# Substitutions in a minibinder against an IDEAL domain-containing protein

The target is an IDEAL domain-containing protein from Bacillaceae.

Target sequence: MRDEIALKELYYQVLKTCFAYEIHMEPGMTFIDMWKALIVKMDDQTKAVLKARLQEDVQEKRGTTFEKMLVLLERQEKSLKESRKQIG

Starting binder: SLANLPLTPKDRARLSKPMERFFKEERRYLKAKGDGKKLPKAKRELAKAKREFSDVMEKIMREKAAAQ

Backbone model:
Amino acid sequence: MRDEIALKELYYQVLKTCFAYEIHMEPGMTFIDMWKALIVKMDDQTKAVLKARLQEDVQEKRGTTFEKMLVLLERQEKSLKESRKQIG
Amino acid sequence: SLANLPLTPKDRARLSKPMERFFKEERRYLKAKGDGKKLPKAKRELAKAKREFSDVMEKIMREKAAAQ
């Protein structure tokens, strides 16, 4: 099954969220570039909602785009956790 | 937060064509980057598609904020 429907729904959610966080769509930015910018600005609640959706899409094997987005999010979370340890 | 405001079926209908064009032009841009052909045109068309989508989304989100 090609999961273009799931990908389009994710595009709607991410682009709406980018607008809400004032992330401007610079020339040459891809969807993944915008996702990278968004994950550093999202509050924890918004991030958790999108993470749960991405985890479902990955578990359902809906495409490599979802896997890449989840990896990027988890990498950012790990980096934040390590920074908190070094300060403390 | 505006991030939590839902997109209704009417909102999605307003966004449908701009979103399809954005999706299409992004794929064309990525192909142009990969093979090096027509890159300036692909970048320009993607920027136009993103602007058209952003203009419609901005209108929708401003309408929702005003109704709050």

All structures and binding effects here are computed, and none has been tested experimentally.

## Round 1: Leu15Arg and Leu46Tyr

The Leu15Arg/Leu46Tyr variant is predicted to lose affinity relative to the start. Binder Leu15, in helix 1, lies against target Tyr12, while Leu46, in helix 2, grazes target Met29. Charge may disturb the first contact or bulk the second, but the variant cannot be placed reliably.

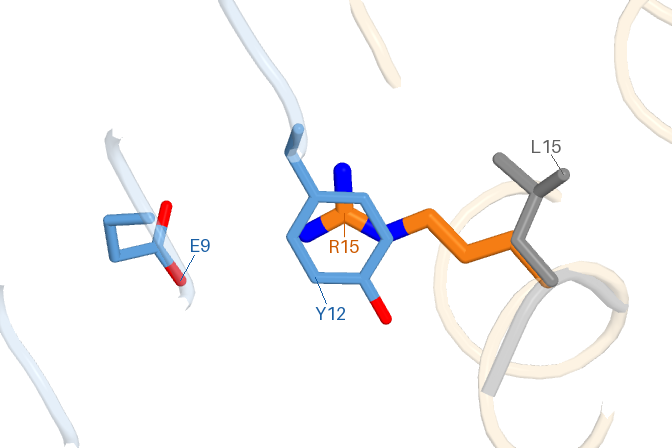
Leu15Arg overlaid on the earlier pose, with the old side chain gray, the new one orange, and target Glu9 and Tyr12 blue. These views use one predicted model apiece and draw its polar contacts as dashes; only those that persist from model to model count as bonds in the text.

## Round 2: Leu2Ile and Glu26Ser

According to the model, Leu2Ile with Glu26Ser decreases binding. The binder's loop residue Leu2 only brushes the target, whereas its Glu26, in helix 1, hydrogen-bonds to target Tyr11 and the Phe31 backbone. Serine probably falls short of both, though no dependable complex confirms this.

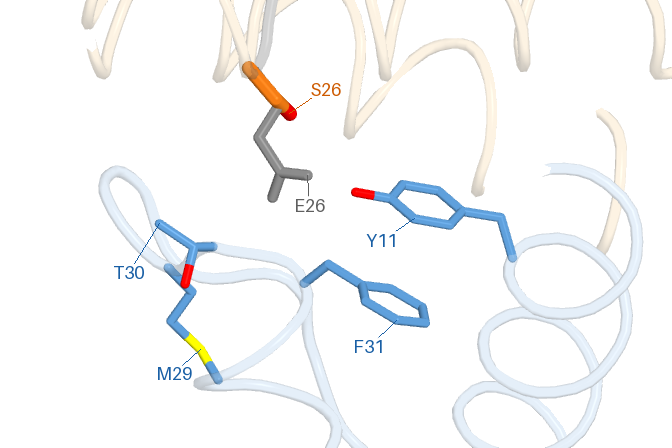
Glu26Ser overlaid on the earlier pose, near target Tyr11, Thr30 and Phe31.

## Round 3: Arg12Val and Glu20Tyr

Following Arg12Val and Glu20Tyr, predicted binding is impaired. From helix 1, Arg12 and Glu20 form salt bridges with target Glu9 and Lys8, respectively. Removing both complementary charges plausibly explains the loss, although the variant's position is uncertain.

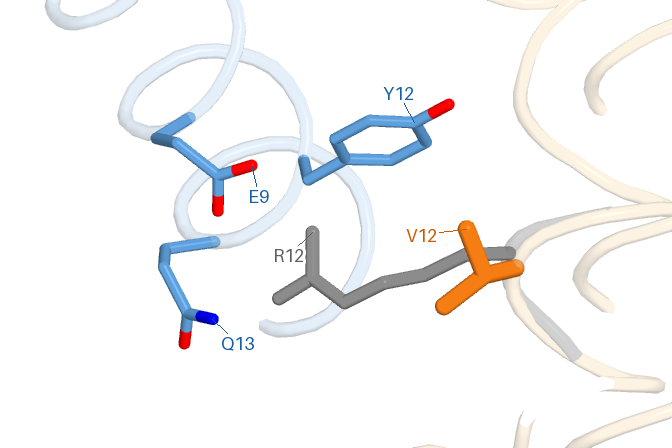
Arg12Val overlaid on the earlier pose, near target Glu9, Tyr12 and Gln13.

## Round 4: Ala3Phe

The Ala3Phe variant is expected to lose affinity. Ala3, in the binder's N-terminal loop, makes a backbone hydrogen bond with target Lys16. A large ring may keep the loop from settling there, but the model offers no trustworthy arrangement.

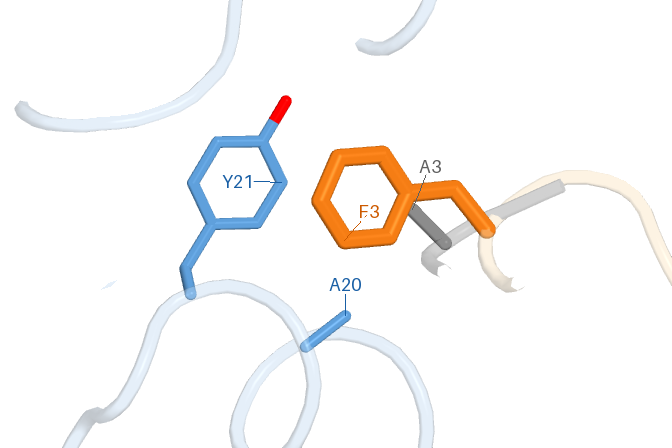
Ala3Phe beside target Ala20 and Tyr21.

## Round 5: Phe23Met

In the model, Phe23Met greatly increases binding, and this variant becomes the current lead. Both side chains reach from helix 1 to target Leu7, Lys8 and Tyr11. Elsewhere, binder Arg12 gains a backbone hydrogen bond with target Tyr12, Ser16 bonds to target Lys8, and Met19 reaches target Leu15. Flexible methionine seemingly lets the helix seat better than the rigid ring does.

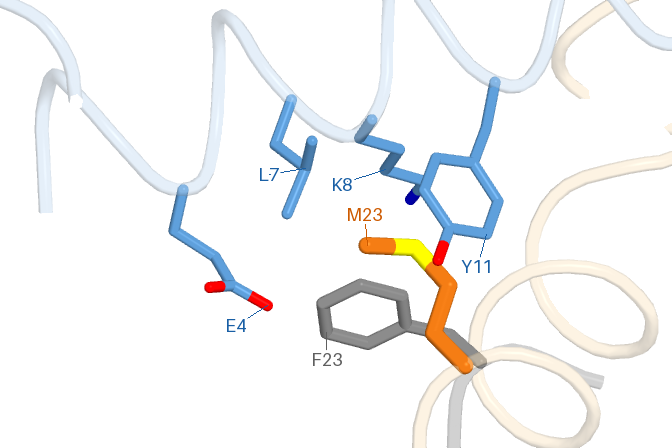
Phe23Met among target Leu7, Lys8 and Tyr11.

## Round 6: Leu5Glu

Following Leu5Glu, predicted binding improves, and the substitution is carried forward. This loop position keeps its backbone hydrogen bond with target Lys16. A carboxylate near that lysine could help electrostatically, but no new contact explains the gain.

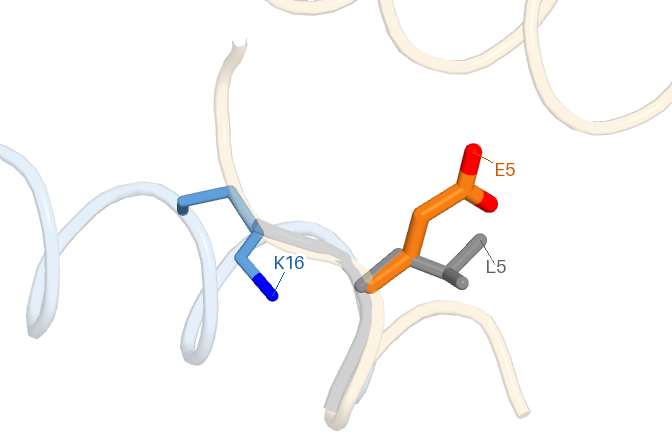
Leu5Glu beside target Lys16.

## Round 7: Leu15Met

The Leu15Met variant is predicted to lose affinity. Either residue touches target Tyr12, but helix 2 contacts shift: Ser54 leaves target Phe19, and Met61 trades target Ala20 for Phe19. Branched leucine may hold the binder in a better orientation.

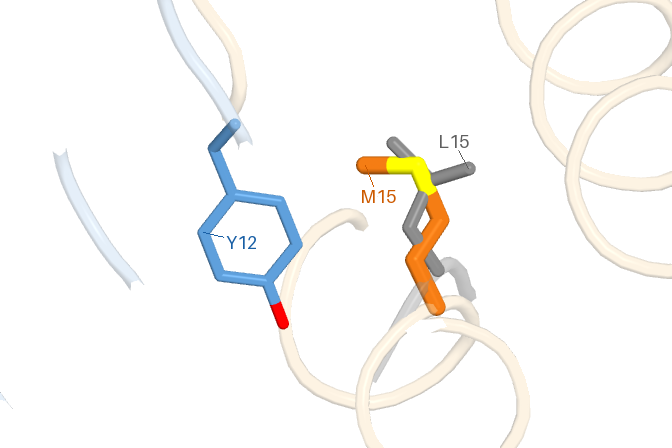
Leu15Met beside target Tyr12.

## Round 8: Met19Leu

According to the model, Met19Leu decreases binding. Met19, in helix 1, nestles among target Lys8, Tyr11, Tyr12 and Leu15, and leucine misses the last of these. Other contacts also rearrange, but methionine's longer reach appears useful.

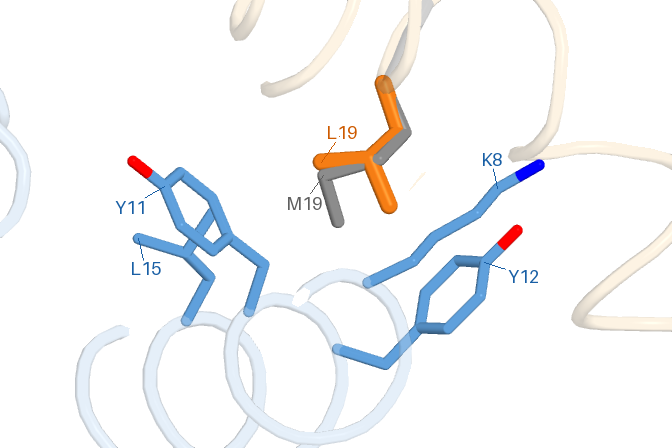
Met19Leu among target Lys8, Tyr11, Tyr12 and Leu15.

## Round 9: Arg12Tyr and Ser16Asp

Following Arg12Tyr and Ser16Asp, modelled binding is severely impaired. The new tyrosine still rests against target Tyr12 but lacks arginine's backbone hydrogen bond to it and the salt bridge to target Glu9. Binder Asp16 turns a hydrogen bond with target Lys8 into a salt bridge, apparently without compensating.

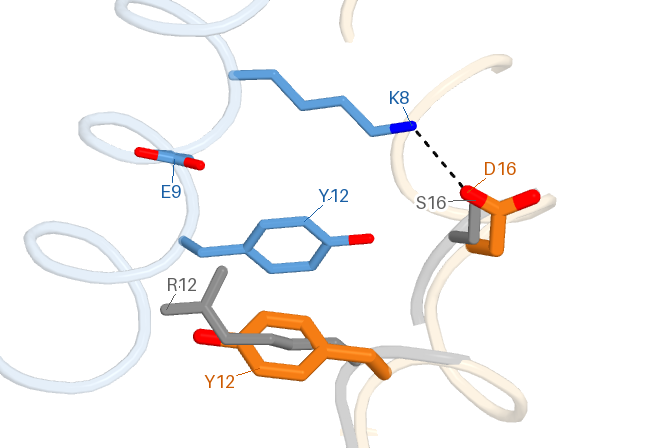
Arg12Tyr and Ser16Asp with target Lys8, Glu9 and Tyr12.

## Round 10: Phe22Ser and Met57Tyr

The Phe22Ser/Met57Tyr variant suffers a large predicted loss of affinity. Phe22, in helix 1, covers target Tyr11, Leu15 and Met25, and Met57, in helix 2, meets target Lys16 and Phe19. No convincing complex emerges. Serine may leave a hydrophobic patch uncovered, and tyrosine may crowd its site.

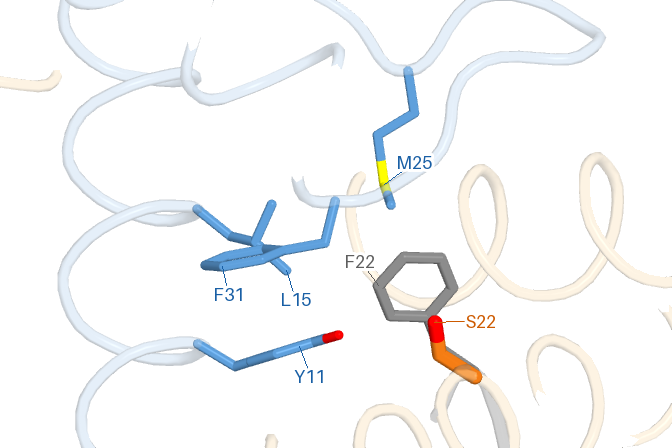
Phe22Ser overlaid on the earlier pose, near target Tyr11, Leu15 and Met25.

## Round 11: Glu5Leu and Glu20Asp

The model indicates that Glu5Leu with Glu20Asp increases binding, and both enter the current lead. Position 5 keeps its backbone bond with target Lys16, and position 20 its salt bridge with target Lys8. With Leu5 restored, only Asp20 distinguishes this design from that of round 5, so the advantage points to aspartate. Its shorter side chain may hold the bridge in a better geometry.

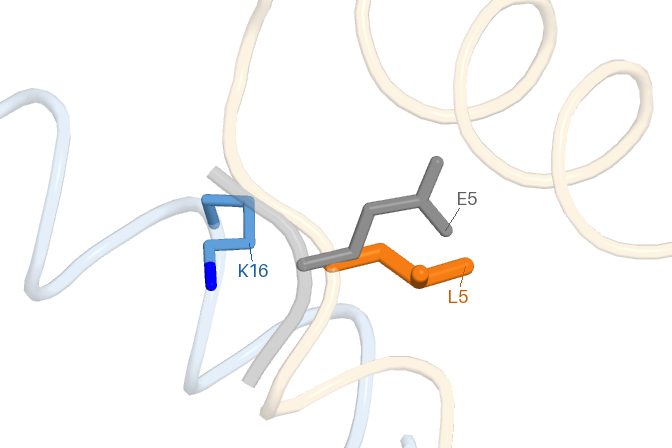
Glu5Leu beside target Lys16.

## Round 12: Phe22Pro and Ser54Met

Following Phe22Pro and Ser54Met, predicted binding falls sharply. Where binder Ser54 touches only target Phe19, methionine adds target Leu15, Cys18 and Met25. Pro22, however, gives up the ring's packing, merely skims target Tyr11 and probably strains helix 1, which could outweigh those additions.

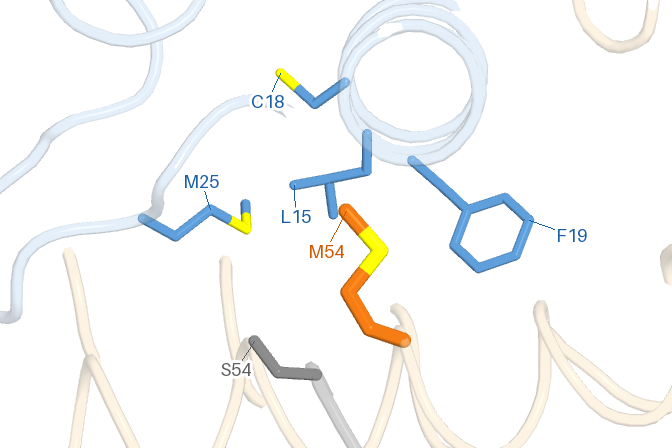
Ser54Met among target Leu15, Cys18, Phe19 and Met25.

## Round 13: Tyr29Asn and Met57Phe

The Tyr29Asn/Met57Phe variant is expected to bind far more weakly. In helix 1, Tyr29 leans on target Thr30, whereas the smaller asparagine finds no lasting partner. Position 57 exchanges target Phe19 for Leu15, and the binder's hydrogen bonds from Arg12 to target Tyr12 and from Ser16 to target Lys8 disappear. Either substitution could contribute.

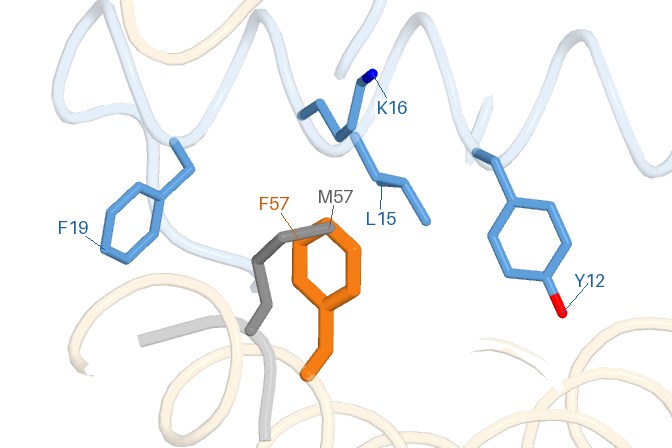
Met57Phe near target Leu15, Lys16 and Phe19.

## Round 14: Glu26Thr and Lys50Pro

According to the model, Glu26Thr with Lys50Pro greatly decreases binding. Binder Lys50 lies along target Met25 and hydrogen-bonds to the backbone of target Glu26 and Met29. Proline cannot reproduce those bonds and may bend helix 2, while threonine probably cannot span target Tyr11 and Phe31. The complex is too uncertain to separate these effects.

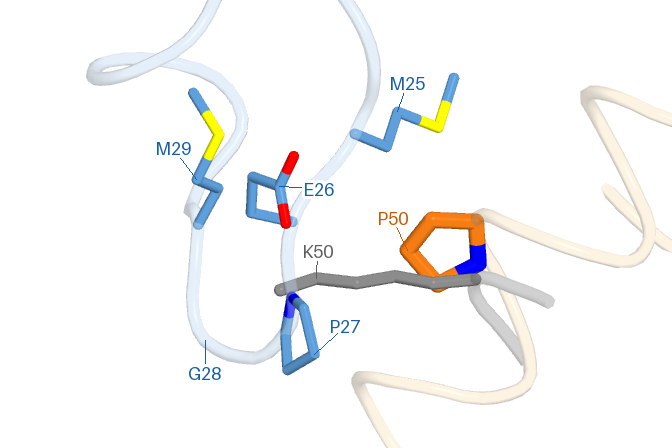
Lys50Pro beside the target loop from Met25 to Met29.

## Round 15: Glu26Asn

Following Glu26Asn, computed binding is strongly impaired. Asparagine retains the hydrogen bonds to target Tyr11 and the Phe31 backbone but stops packing against Phe31, and binder Phe22 loses target Met25. Hydrogen bonding alone thus seems insufficient without glutamate's length or charge.

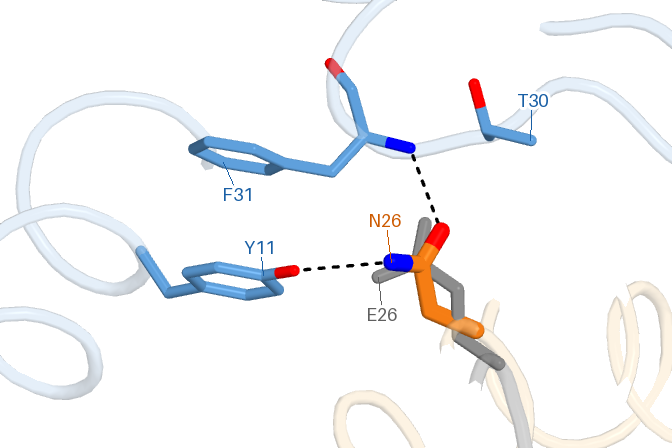
Glu26Asn with target Tyr11, Thr30 and Phe31.

## Round 16: Met57Phe

The Met57Phe variant shows a large predicted drop in affinity. The ring keeps methionine's contacts with target Lys16 and Phe19, but binder Ser54 loses target Phe19 and Met61 loses target Ala20. An aromatic side chain may prop helix 2 away, consistent with rounds 10 and 13.

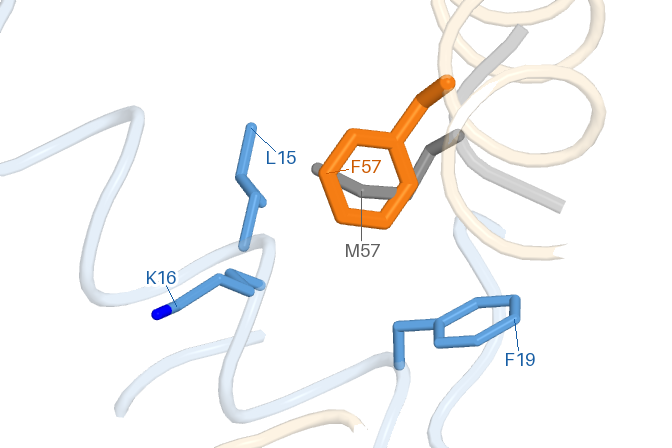
Met57Phe with target Leu15, Lys16 and Phe19.

## Round 17: Arg12Met and Leu15Asn

In the model, Arg12Met with Leu15Asn weakens binding substantially. Methionine preserves arginine's contacts with target Tyr12 but cannot pair with target Glu9. Asparagine replaces leucine's packing against that tyrosine with a backbone hydrogen bond. Lost charge and lost hydrophobic cover may both matter.

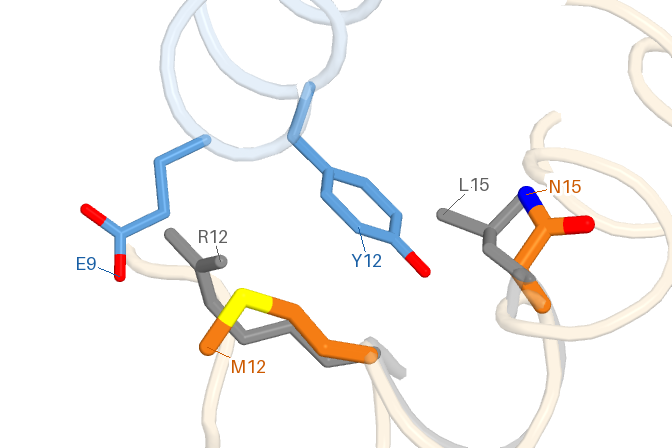
Arg12Met and Leu15Asn with target Glu9 and Tyr12.

## Round 18: Arg27His

Following Arg27His, predicted binding is essentially unchanged, and the current lead keeps arginine. Arg27, in helix 1, forms a salt bridge with target Glu4, while histidine makes no persistent contact. This bridge seems to add little, perhaps because it is exposed to solvent.

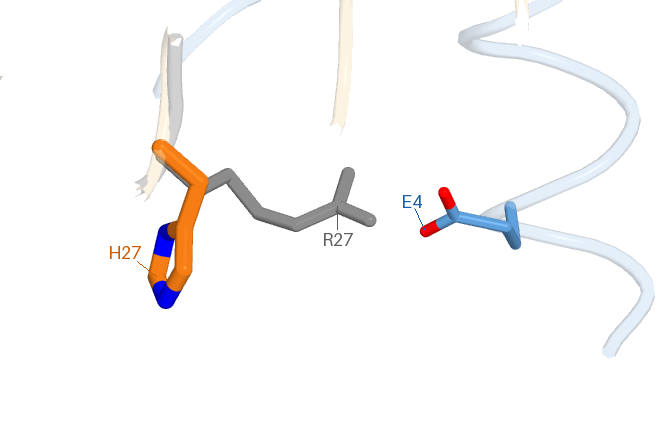
Arg27His near target Glu4.

## Round 19: Arg12Pro and Phe22Arg

The Arg12Pro/Phe22Arg variant is predicted to lose much of its affinity. Proline removes the partner of target Glu9 and may distort helix 1, while arginine brings charge to the hydrophobic patch of target Tyr11, Leu15 and Met25. Without a reliable bound structure, neither can be singled out.

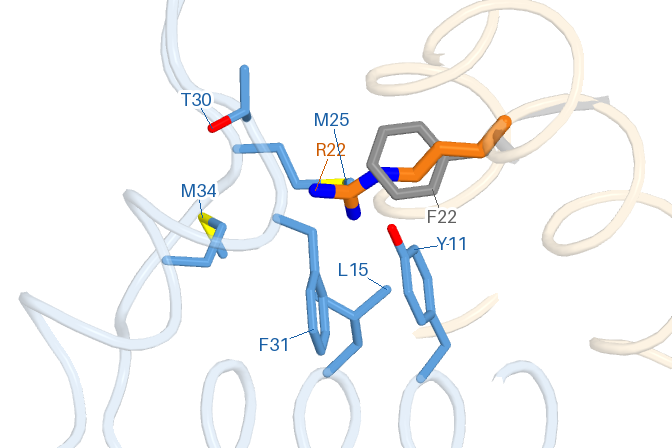
Phe22Arg overlaid on the earlier pose, near target Tyr11, Leu15 and Met25.

## The final design: Phe23Met and Glu20Asp

The best design overall is that of round 11. It differs from the start by Phe23Met and Glu20Asp and is predicted to bind far better, through a confidently modelled interface.

Final binder: SLANLPLTPKDRARLSKPMDRFMKEERRYLKAKGDGKKLPKAKRELAKAKREFSDVMEKIMREKAAAQ

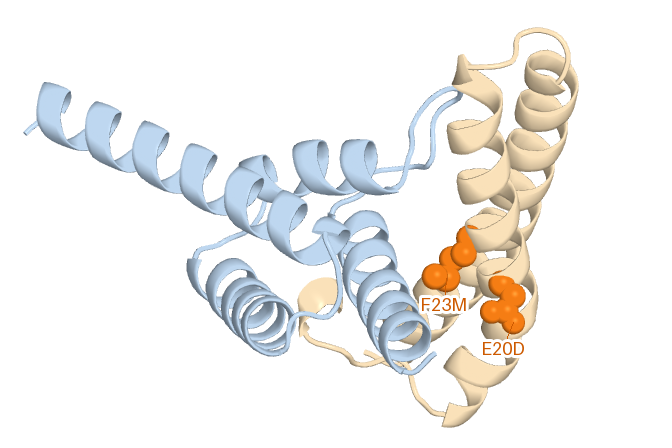
The final complex, with the target pale blue, the binder pale orange, and the Glu20Asp and Phe23Met side chains as orange spheres.

## What this target wants from a binder

The predictions favor flexible hydrophobic side chains along the target helix running through Leu7 to Phe19. Binder positions 19, 23 and 57 prefer methionine, over leucine at 19 and phenylalanine at the other two, whereas position 15 prefers leucine against target Tyr12. Binder Phe22 also appears important, though it is never changed alone.

Around this core, the models favor binder Glu26 against target Tyr11 and Phe31, and Asp20 opposite target Lys8. Paired substitutions suggest keeping Arg12 for target Glu9 and Lys50 for the target's loop backbone, while the salt bridge from Arg27 looks dispensable.

The predictions argue against phenylalanine at binder positions 3, 23 and 57, shorter side chains at 26 and, more tentatively, prolines in the helices or polar residues at 15 and 22.